# A minibinder at the helical face of a PTS EIIA domain

An arginine projects from a helix of the target, with a second arginine about a turn away and a stretch of alanines and leucines alongside. The protein is the PTS EIIA type-2 domain-containing protein of Nitrobacter vulgaris, and the binder is a 70-residue, three-helix design.

Target sequence: MQLADYLSEENTLVDVQASTKTDLLSNLCARAAVAASSDEKTVSCEILKREGLGSTGVGGGVAIPHARIPGLKSAFGVLARLQKPIDFEAIDGEPVDIVFLLLLPTATSGEHLNVLAAVARRLRNAEALQALRQAQDGAAFHSAMVA

Starting binder: ERRRRERERERERRRLEREAFEFLLDGIEKYARQGLDRETIIAAIRRDERRRAPDDDERREAFEYFLRMI

This is the structural model for those sequences.
């Protein structure tokens, strides 16, 4: 299983501007819905519903908002680096500048948990985070995530 | 002194949170490799956590926080 299967370069966004968690999630959901050919209201609703159960800000400036989306055929990711870190209610109280939005199918297979775990593991890697934060363009940003 | 003790408690809490997250990720990778469905994987990891730390409420709380994330 490779992260490149779930994240294309065109869905990696550098220097994203957002003032609040809600604005960021709305913007990312709109982009993800178009890219994944899914209904925007459904994607936004499921992501915000899941985030409302407890923040996906897992610490170290990283958040992984995710949800199971009716009608989705395969896992789909959008990765963003924020121009300015924002409050995401993360578990360690630190602001977030790296956000991986992950859309998952509703199938009960454990395969999709493995995608979430792989994303989380990669974003806990200090060298990967350094490369993500230092990337000068979308190609470098994408390569740092999927390598 | 009180501030030093508070900083030490915060450092320990963050350490427990990191350990809980790693435990969860390890469990997902272990049980997903077995072809189990989502609910079965979650139940198995929760069972493993209870065996590891049966009377540790702080560790349990950190684990359940991350478990809700998935």
């Amino acid at each position: 299983m490779q992260l490149a299967d779930y994240l294309s370069e065109e869905n990696t966004l550098v220097d994203v501007q957002a003032s609040t968690k809600t604005d960021l999630l709305s913007n990312l959901c709109a982009r993800a819905a178009v890219a994944a050919s899914s209904d925007e209201k459904t994607v936004s609703c499921e992501i915000l519903k899941r985030e409302g159960l407890g923040s996906t800000g897992v610490g170290g400036g990283v958040a992984i908002p995710h949800a199971r989306i009716p009608g989705l055929k395969s896992a789909f990711g959008v990765l963003a680096r924020l121009q300015k870190p924002i409050d995401f209610e993360a578990i360690d109280g630190e602001p977030v500048d790296i956000v991986f939005l992950l859309l998952l199918p509703t199938a009960t297979s454990g395969e999709h948990l493995n995608v979430l775990a792989a994303v989380a593991r990669r974003l806990r890697n200090a060298e990967a985070l350094q490369a993500l934060r230092q990337a000068q363009d979308g190609a470098a940003f994408h390569s740092a995530m999927v390598a | 002194e009180r501030r030093r003790r508070e900083r030490e408690r915060e450092r320990e809490r963050r350490r427990l949170e990191r350990e809980a997250f790693e435990f969860l990720l390890d469990g997902i990778e272990k049980y997903a490799r077995q072809g189990l469905d989502r609910e079965t994987i979650i139940a198995a990891i929760r069972r493993d956590e209870r065996r590891r730390a049966p009377d540790d409420d702080e560790r349990r709380e950190a684990f359940e926080y991350f478990l809700r994330m998935i």

All structures and outcomes here are computed predictions, not measurements. Each mutant is built on the best design so far, the incumbent, and compared with it. Mutations always refer to the binder.

## The binder's C-terminus and the target's arginines

What does I70G do at the binder's last residue?

Result: predicted binding is sharply reduced. Ile70 packs against the target's Leu113 and Leu116, whereas with glycine the model finds no reliable placement for the binder. Glycine has no side chain to cover those leucines, which suggests that this hydrophobic contact helps anchor the complex.

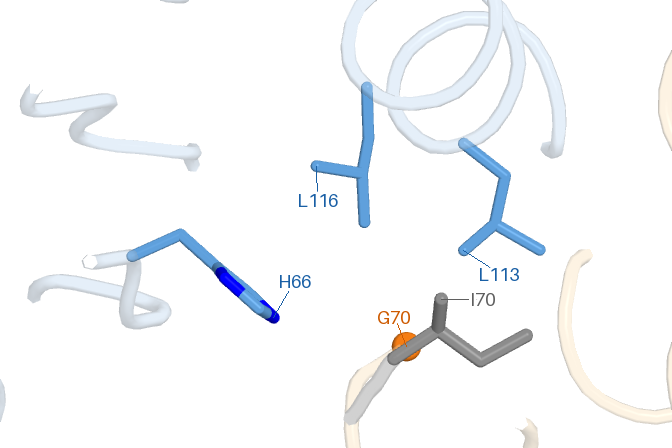
I70G beside the target's His66, Leu113 and Leu116, with the old side chain gray, the new one orange and target residues blue. The close-ups each come from a single predicted structure, whose polar contacts are dashed; the text counts only contacts that most of the models share.

How does E29A, in helix 1, compare?

Result: it scores below the incumbent. Glu29 forms a salt bridge with the target's Arg121, which the short, neutral alanine hardly reaches. A new backbone hydrogen bond from the binder's Leu25 to Arg121 apparently cannot replace the charge pair.

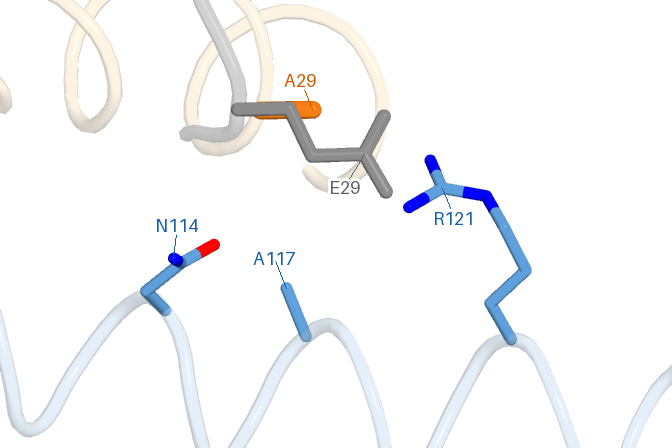
E29A with the target's Asn114, Ala117 and Arg121.

What about F21R, two turns earlier in that helix?

Result: the mutant is predicted to bind worse. Phe21 lies against the target's Val58, Ala120 and Arg124. Arginine trades that packing for a hydrogen bond to the Val58 backbone and brings positive charge close to Arg124. Lost packing and repulsion probably both contribute.

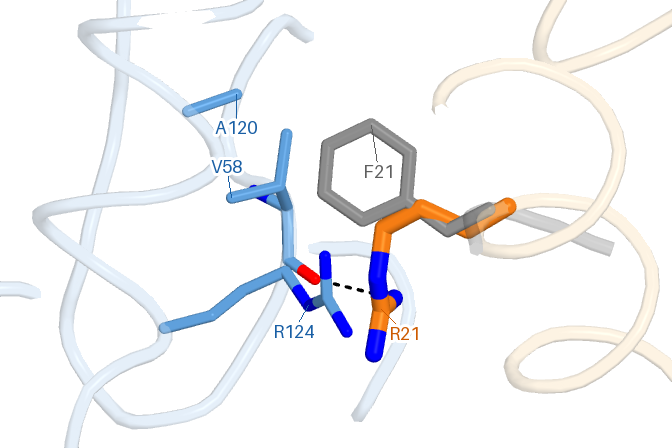
F21R with the target's Val58, Ala120 and Arg124.

What happens when E29Q/M69E changes helices 1 and 3 together?

Result: the mutant scores far below the incumbent. No dependable bound structure emerges. Glutamine removes the charge that pairs with the target's Arg121, while glutamate puts a charge where Met69 nestles against the target's Arg50, Thr56, Val58 and His66. Either could be costly, and the pair does not separate them.

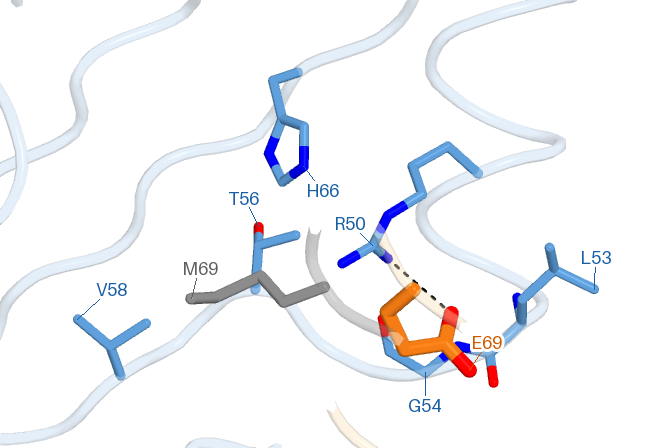
M69E with the target's Arg50, Leu53, Gly54, Thr56, Val58 and His66.

## The loops and the faces of helices 1 and 3

Does D37Q, in the loop between helices 1 and 2, make a difference?

Result: predicted binding is essentially unchanged, and the incumbent stays. Asp37 only grazes the target's Thr108, Ser109 and Gly110. The longer glutamine rests on Thr108 and hydrogen-bonds to it. Such a bond may gain little because it replaces similar bonds to water.

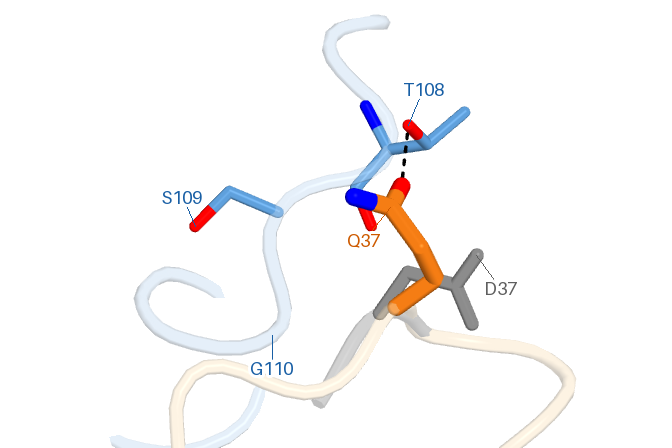
D37Q with the target's Thr108, Ser109 and Gly110.

Back at the C-terminus, how does I70K fare?

Result: it is predicted to bind much worse. As with glycine, the binder has no convincing position on the target. Lysine is long enough to offer some packing, but its charged tip is a poor match for the target's Leu113 and Leu116. The position seems to need nonpolar character as well as size.

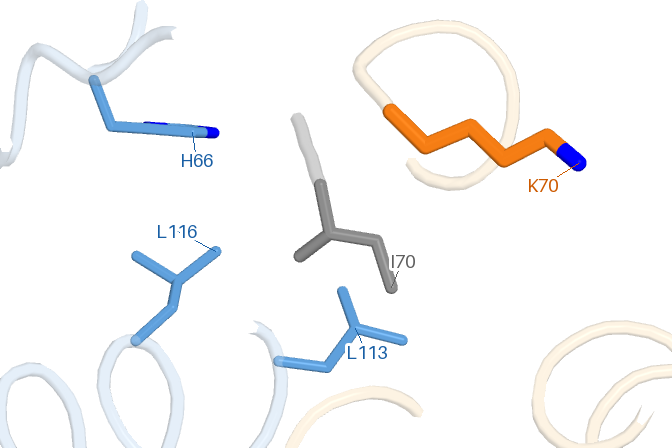
I70K with the target's His66, Leu113 and Leu116.

What does E29T do in helix 1?

Result: predicted binding is reduced. Threonine hydrogen-bonds to the target's Arg121 in place of the salt bridge, and the binder's Glu22 also loses its bridge to that arginine. Together with the alanine mutant, this suggests that position 29 needs glutamate's charge and reach, and that polarity alone is insufficient.

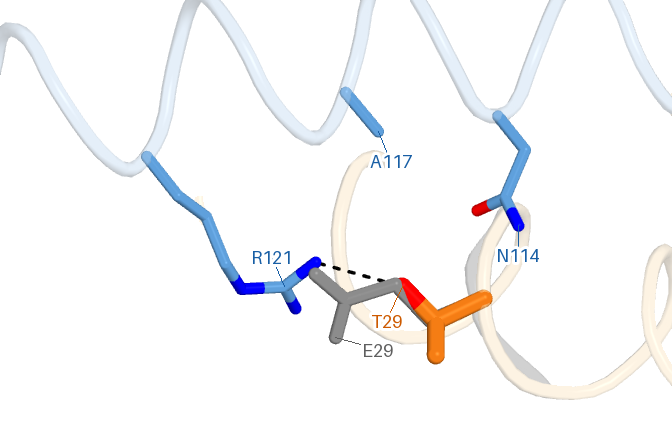
E29T with the target's Asn114, Ala117 and Arg121.

How about L36I/M69P, in the first loop and at the end of helix 3?

Result: the pair scores below the incumbent. Ile36 keeps leucine's backbone hydrogen bond to the target's Gly110. Pro69 keeps the backbone bonds to the target's Arg50 and His66 but loses all of methionine's packing, and the binder's Tyr65 lets go of the target's Ser55 backbone. The contacts point toward the proline, though neither mutation is tested alone.

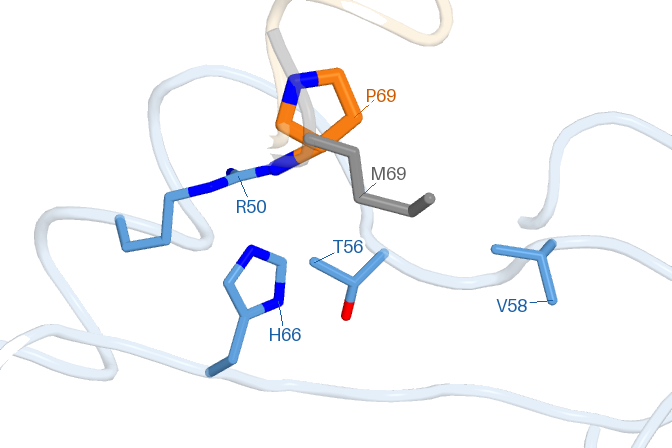
M69P with the target's Arg50, Thr56, Val58 and His66.

And I28M/Y65L, in helices 1 and 3?

Result: this mutant is predicted to bind worse. Met28 retains isoleucine's contacts with the target's Leu113 and Ala117 and also reaches Leu116. Tyr65 packs on the target's Ile91 and hydrogen-bonds to the Ser55 backbone, whereas Leu65 merely brushes the target's Leu53. Losing the ring may outweigh any gain at position 28, but the effects are entangled.

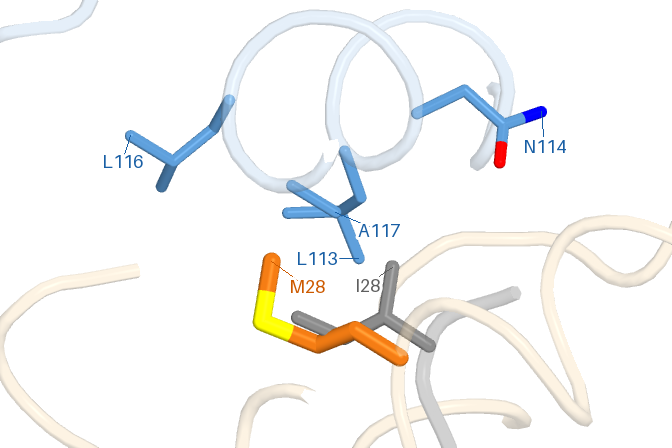
I28M with the target's Leu113, Asn114, Leu116 and Ala117.

## Around the target's Arg124 and Ile91

What follows from R18S, in helix 1?

Result: predicted binding is improved, and the mutant becomes the incumbent. Arg18 makes only marginal contact with the target's Arg124, while serine hydrogen-bonds to it. The binder's Arg14 also settles against the target's Asp92 and bonds to its backbone. Replacing a bulky cation with a small hydroxyl plausibly eases the approach to this positive patch.

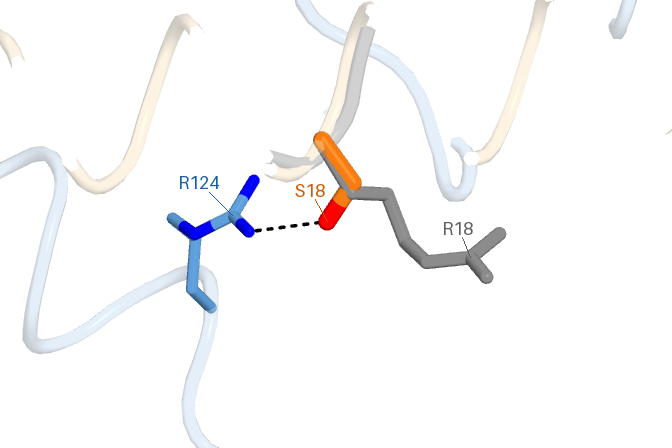
R18S with the target's Arg124.

With Ser18 in place, what does F21E do one turn along?

Result: it scores below the incumbent. Glutamate forms a salt bridge with the target's Arg124 and still packs against it, but gives up the ring's contacts with Val58 and Ala120. Since both charges fall short here, covering the nonpolar surface seems to matter more than pairing with the arginine.

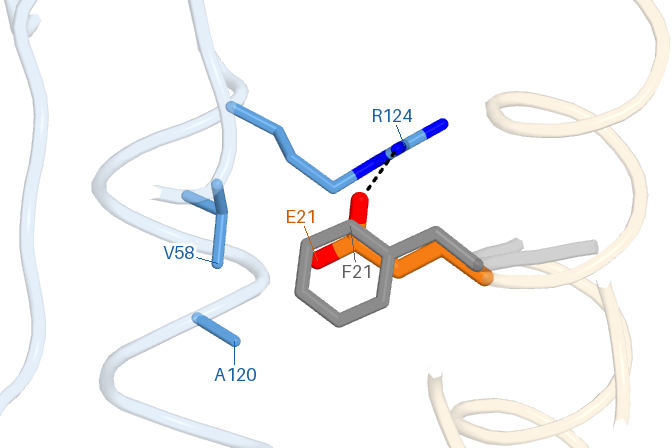
F21E with the target's Val58, Ala120 and Arg124.

What of E17I/I70L, in helix 1 and at the C-terminus?

Result: the mutant is predicted to bind better and takes over as the incumbent. Glu17 packs on the target's Ile91, and Ile17 covers both Ile91 and Asp92. Leu70 stays on the target's Leu113 but no longer packs against Leu116. The binder's Arg13 gains a hydrogen bond to the Ile91 backbone and its Tyr65 gains bonds to the Gly57 and Ile91 backbones, while its Arg14 leaves Asp92.

A nonpolar side chain should suit Ile91 and avoids placing an acid near Asp92. Still, the gain belongs to the pair, and both mutations are carried forward.

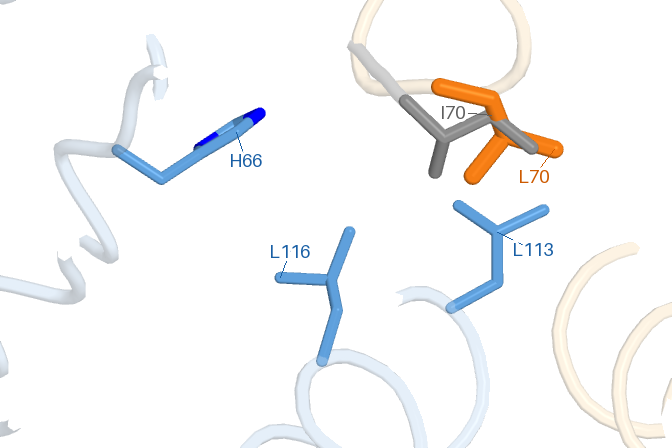
I70L with the target's His66, Leu113 and Leu116.

How does S18Q/L25D, both in helix 1, compare with this incumbent?

Result: predicted binding is greatly reduced. Gln18 still hydrogen-bonds to the target's Arg124, though the backbone bond from this position disappears. Asp25 forms a salt bridge with the target's Arg121 but abandons leucine's packing on Ala117, Ala120 and Arg121. The binder's Glu22 loses its bridges to both arginines, and its Phe21 comes off the target's Val58. A charge in the middle of the hydrophobic face is the likelier cause, although Gln18 may contribute.

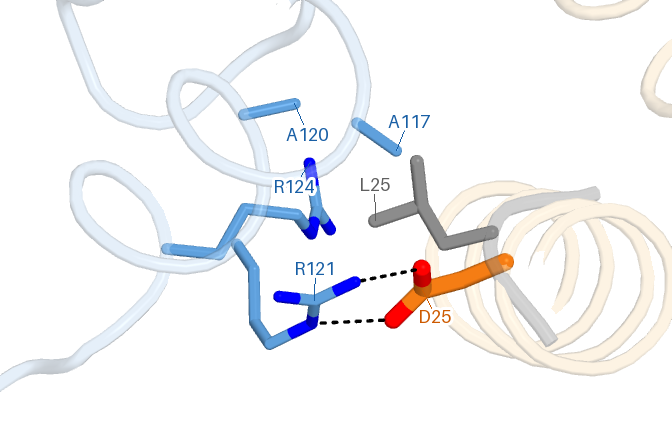
L25D with the target's Ala117, Ala120, Arg121 and Arg124.

What does F21E do now that Ile17 and Leu70 are present?

Result: again, the mutant is predicted to bind worse. Glutamate pairs with the target's Arg124 and leaves Val58 and Ala120 without the ring. Seeing the same trade in two backgrounds strengthens the case for nonpolar packing here.

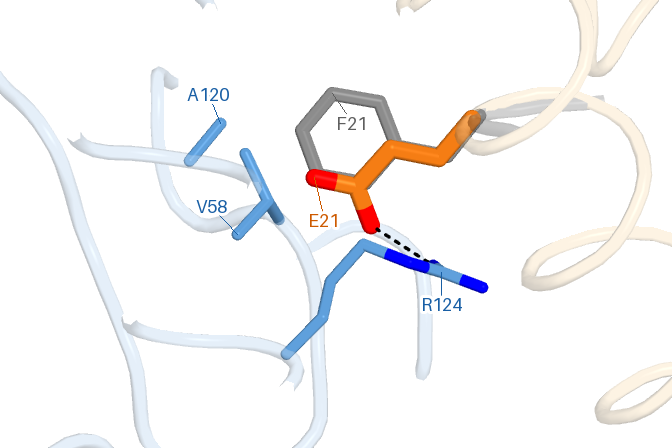
F21E in the updated binder, with the target's Val58, Ala120 and Arg124.

Does R13K, earlier in helix 1, matter?

Result: it scores about level with the incumbent, which is retained. Arg13 hydrogen-bonds to the backbone of the target's Ile91, while lysine keeps the charge but scarcely contacts that residue. This peripheral bond appears dispensable.

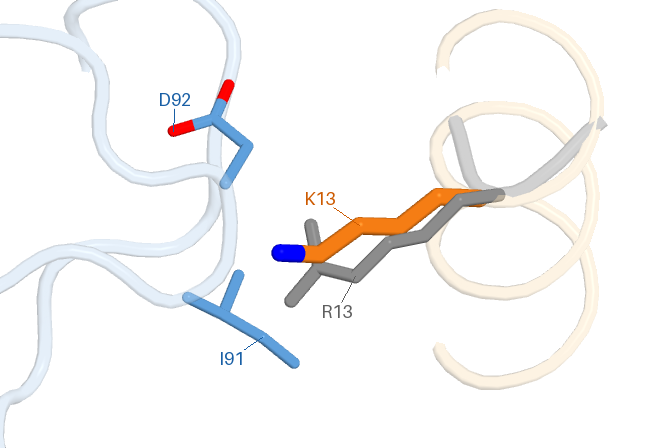
R13K with the target's Ile91 and Asp92.

What happens with D56N/Y65F, in the second loop and helix 3?

Result: predicted binding is about the same, so neither mutation is kept. Position 56 has no persistent target contact in either form. Without the hydroxyl, Phe65 loses the hydrogen bonds to the target's Ser55, Gly57 and Ile91 backbones, yet it still packs on Ser55 and Ile91. The binder's Leu70 also gains a backbone bond to the target's Arg68. Set beside the Leu65 mutant, this suggests that the ring counts for more than the hydroxyl, though both comparisons involve a second mutation.

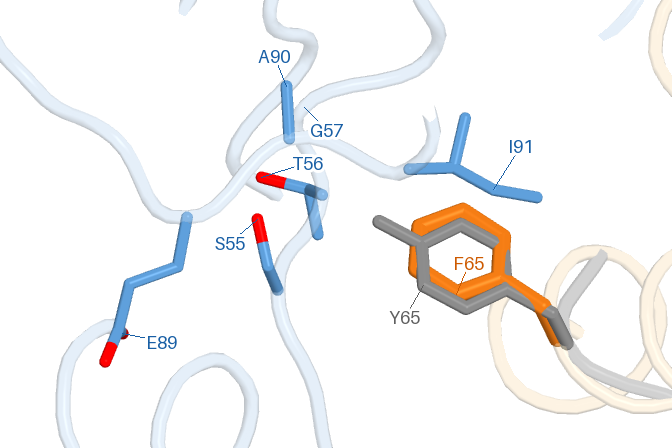
Y65F with the target's Ser55, Thr56, Gly57, Glu89, Ala90 and Ile91.

How does R14Y/F21Y, along helix 1, fare?

Result: it scores far below the incumbent. Arg14 has no stable target contact, whereas Tyr14 packs on the target's Asp92. Tyr21 touches the target's Val58, Ala120 and Arg124, just as phenylalanine does. The binder's Ile17 loses Asp92, and its Tyr65 loses the Gly57 and Ile91 bonds. These shifts do not explain so large a drop. A poorly accommodated hydroxyl at position 21 or crowding by Tyr14 is possible, but neither is isolated.

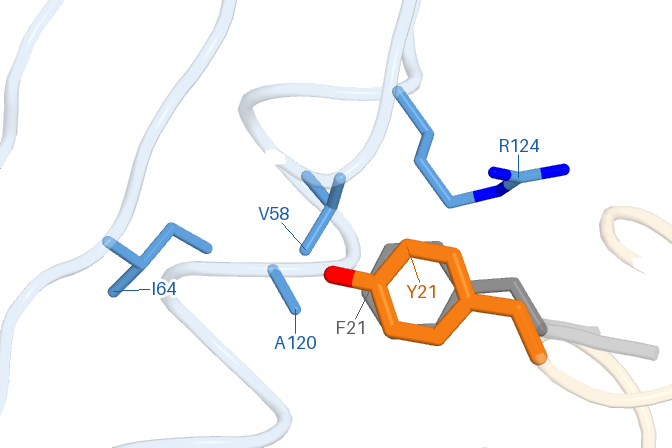
F21Y with the target's Val58, Ile64, Ala120 and Arg124.

## The whole interface

The best design carries E17I/R18S/I70L. It is predicted to bind far better than the starting binder, and its interface is modelled with confidence.

Final binder: ERRRRERERERERRRLISEAFEFLLDGIEKYARQGLDRETIIAAIRRDERRRAPDDDERREAFEYFLRML

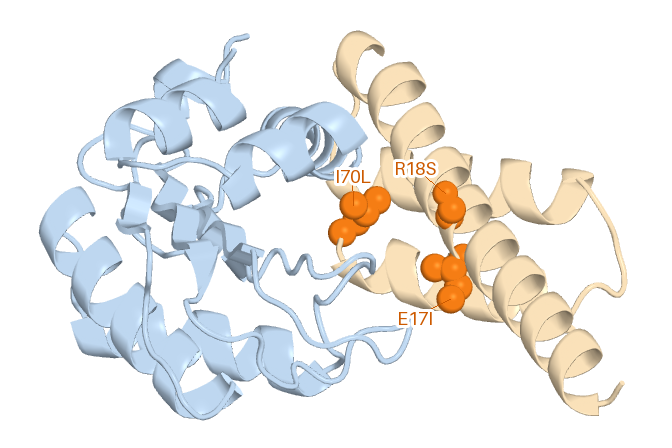
The final complex, with the target pale blue, the binder pale orange and the side chains that differ from the start as orange spheres.

The predictions favor a hydrophobic face bordered by partners for the target's arginines. On helix 1 of the binder, Phe21, Leu25 and Ile28 cover the target's Val58, Ala120, Ala117 and Leu113. Beside them, the binder's Glu22, Asp26 and Glu29 pair with the target's Arg121, and Glu22 also reaches Arg124. Glutamate is preferred to alanine or threonine at position 29, and a small serine to arginine at position 18.

At the binder's far end, the predictions favor isoleucine or leucine at position 70, against the target's Leu113. With less certainty, because the evidence comes from paired mutations, they favor methionine at 69 against the target's Val58 and His66, and an aromatic ring at 65 and isoleucine at 17 against its Ile91. Binder positions 13 and 37 tolerate the polar swaps tried.

Avoid charge at binder positions 21 and 70 and glycine at 70, and be wary of acids at 25 and 69, proline at 69 and the tyrosine pair at 14 and 21. In these predictions, a new salt bridge does not repay the loss of hydrophobic packing.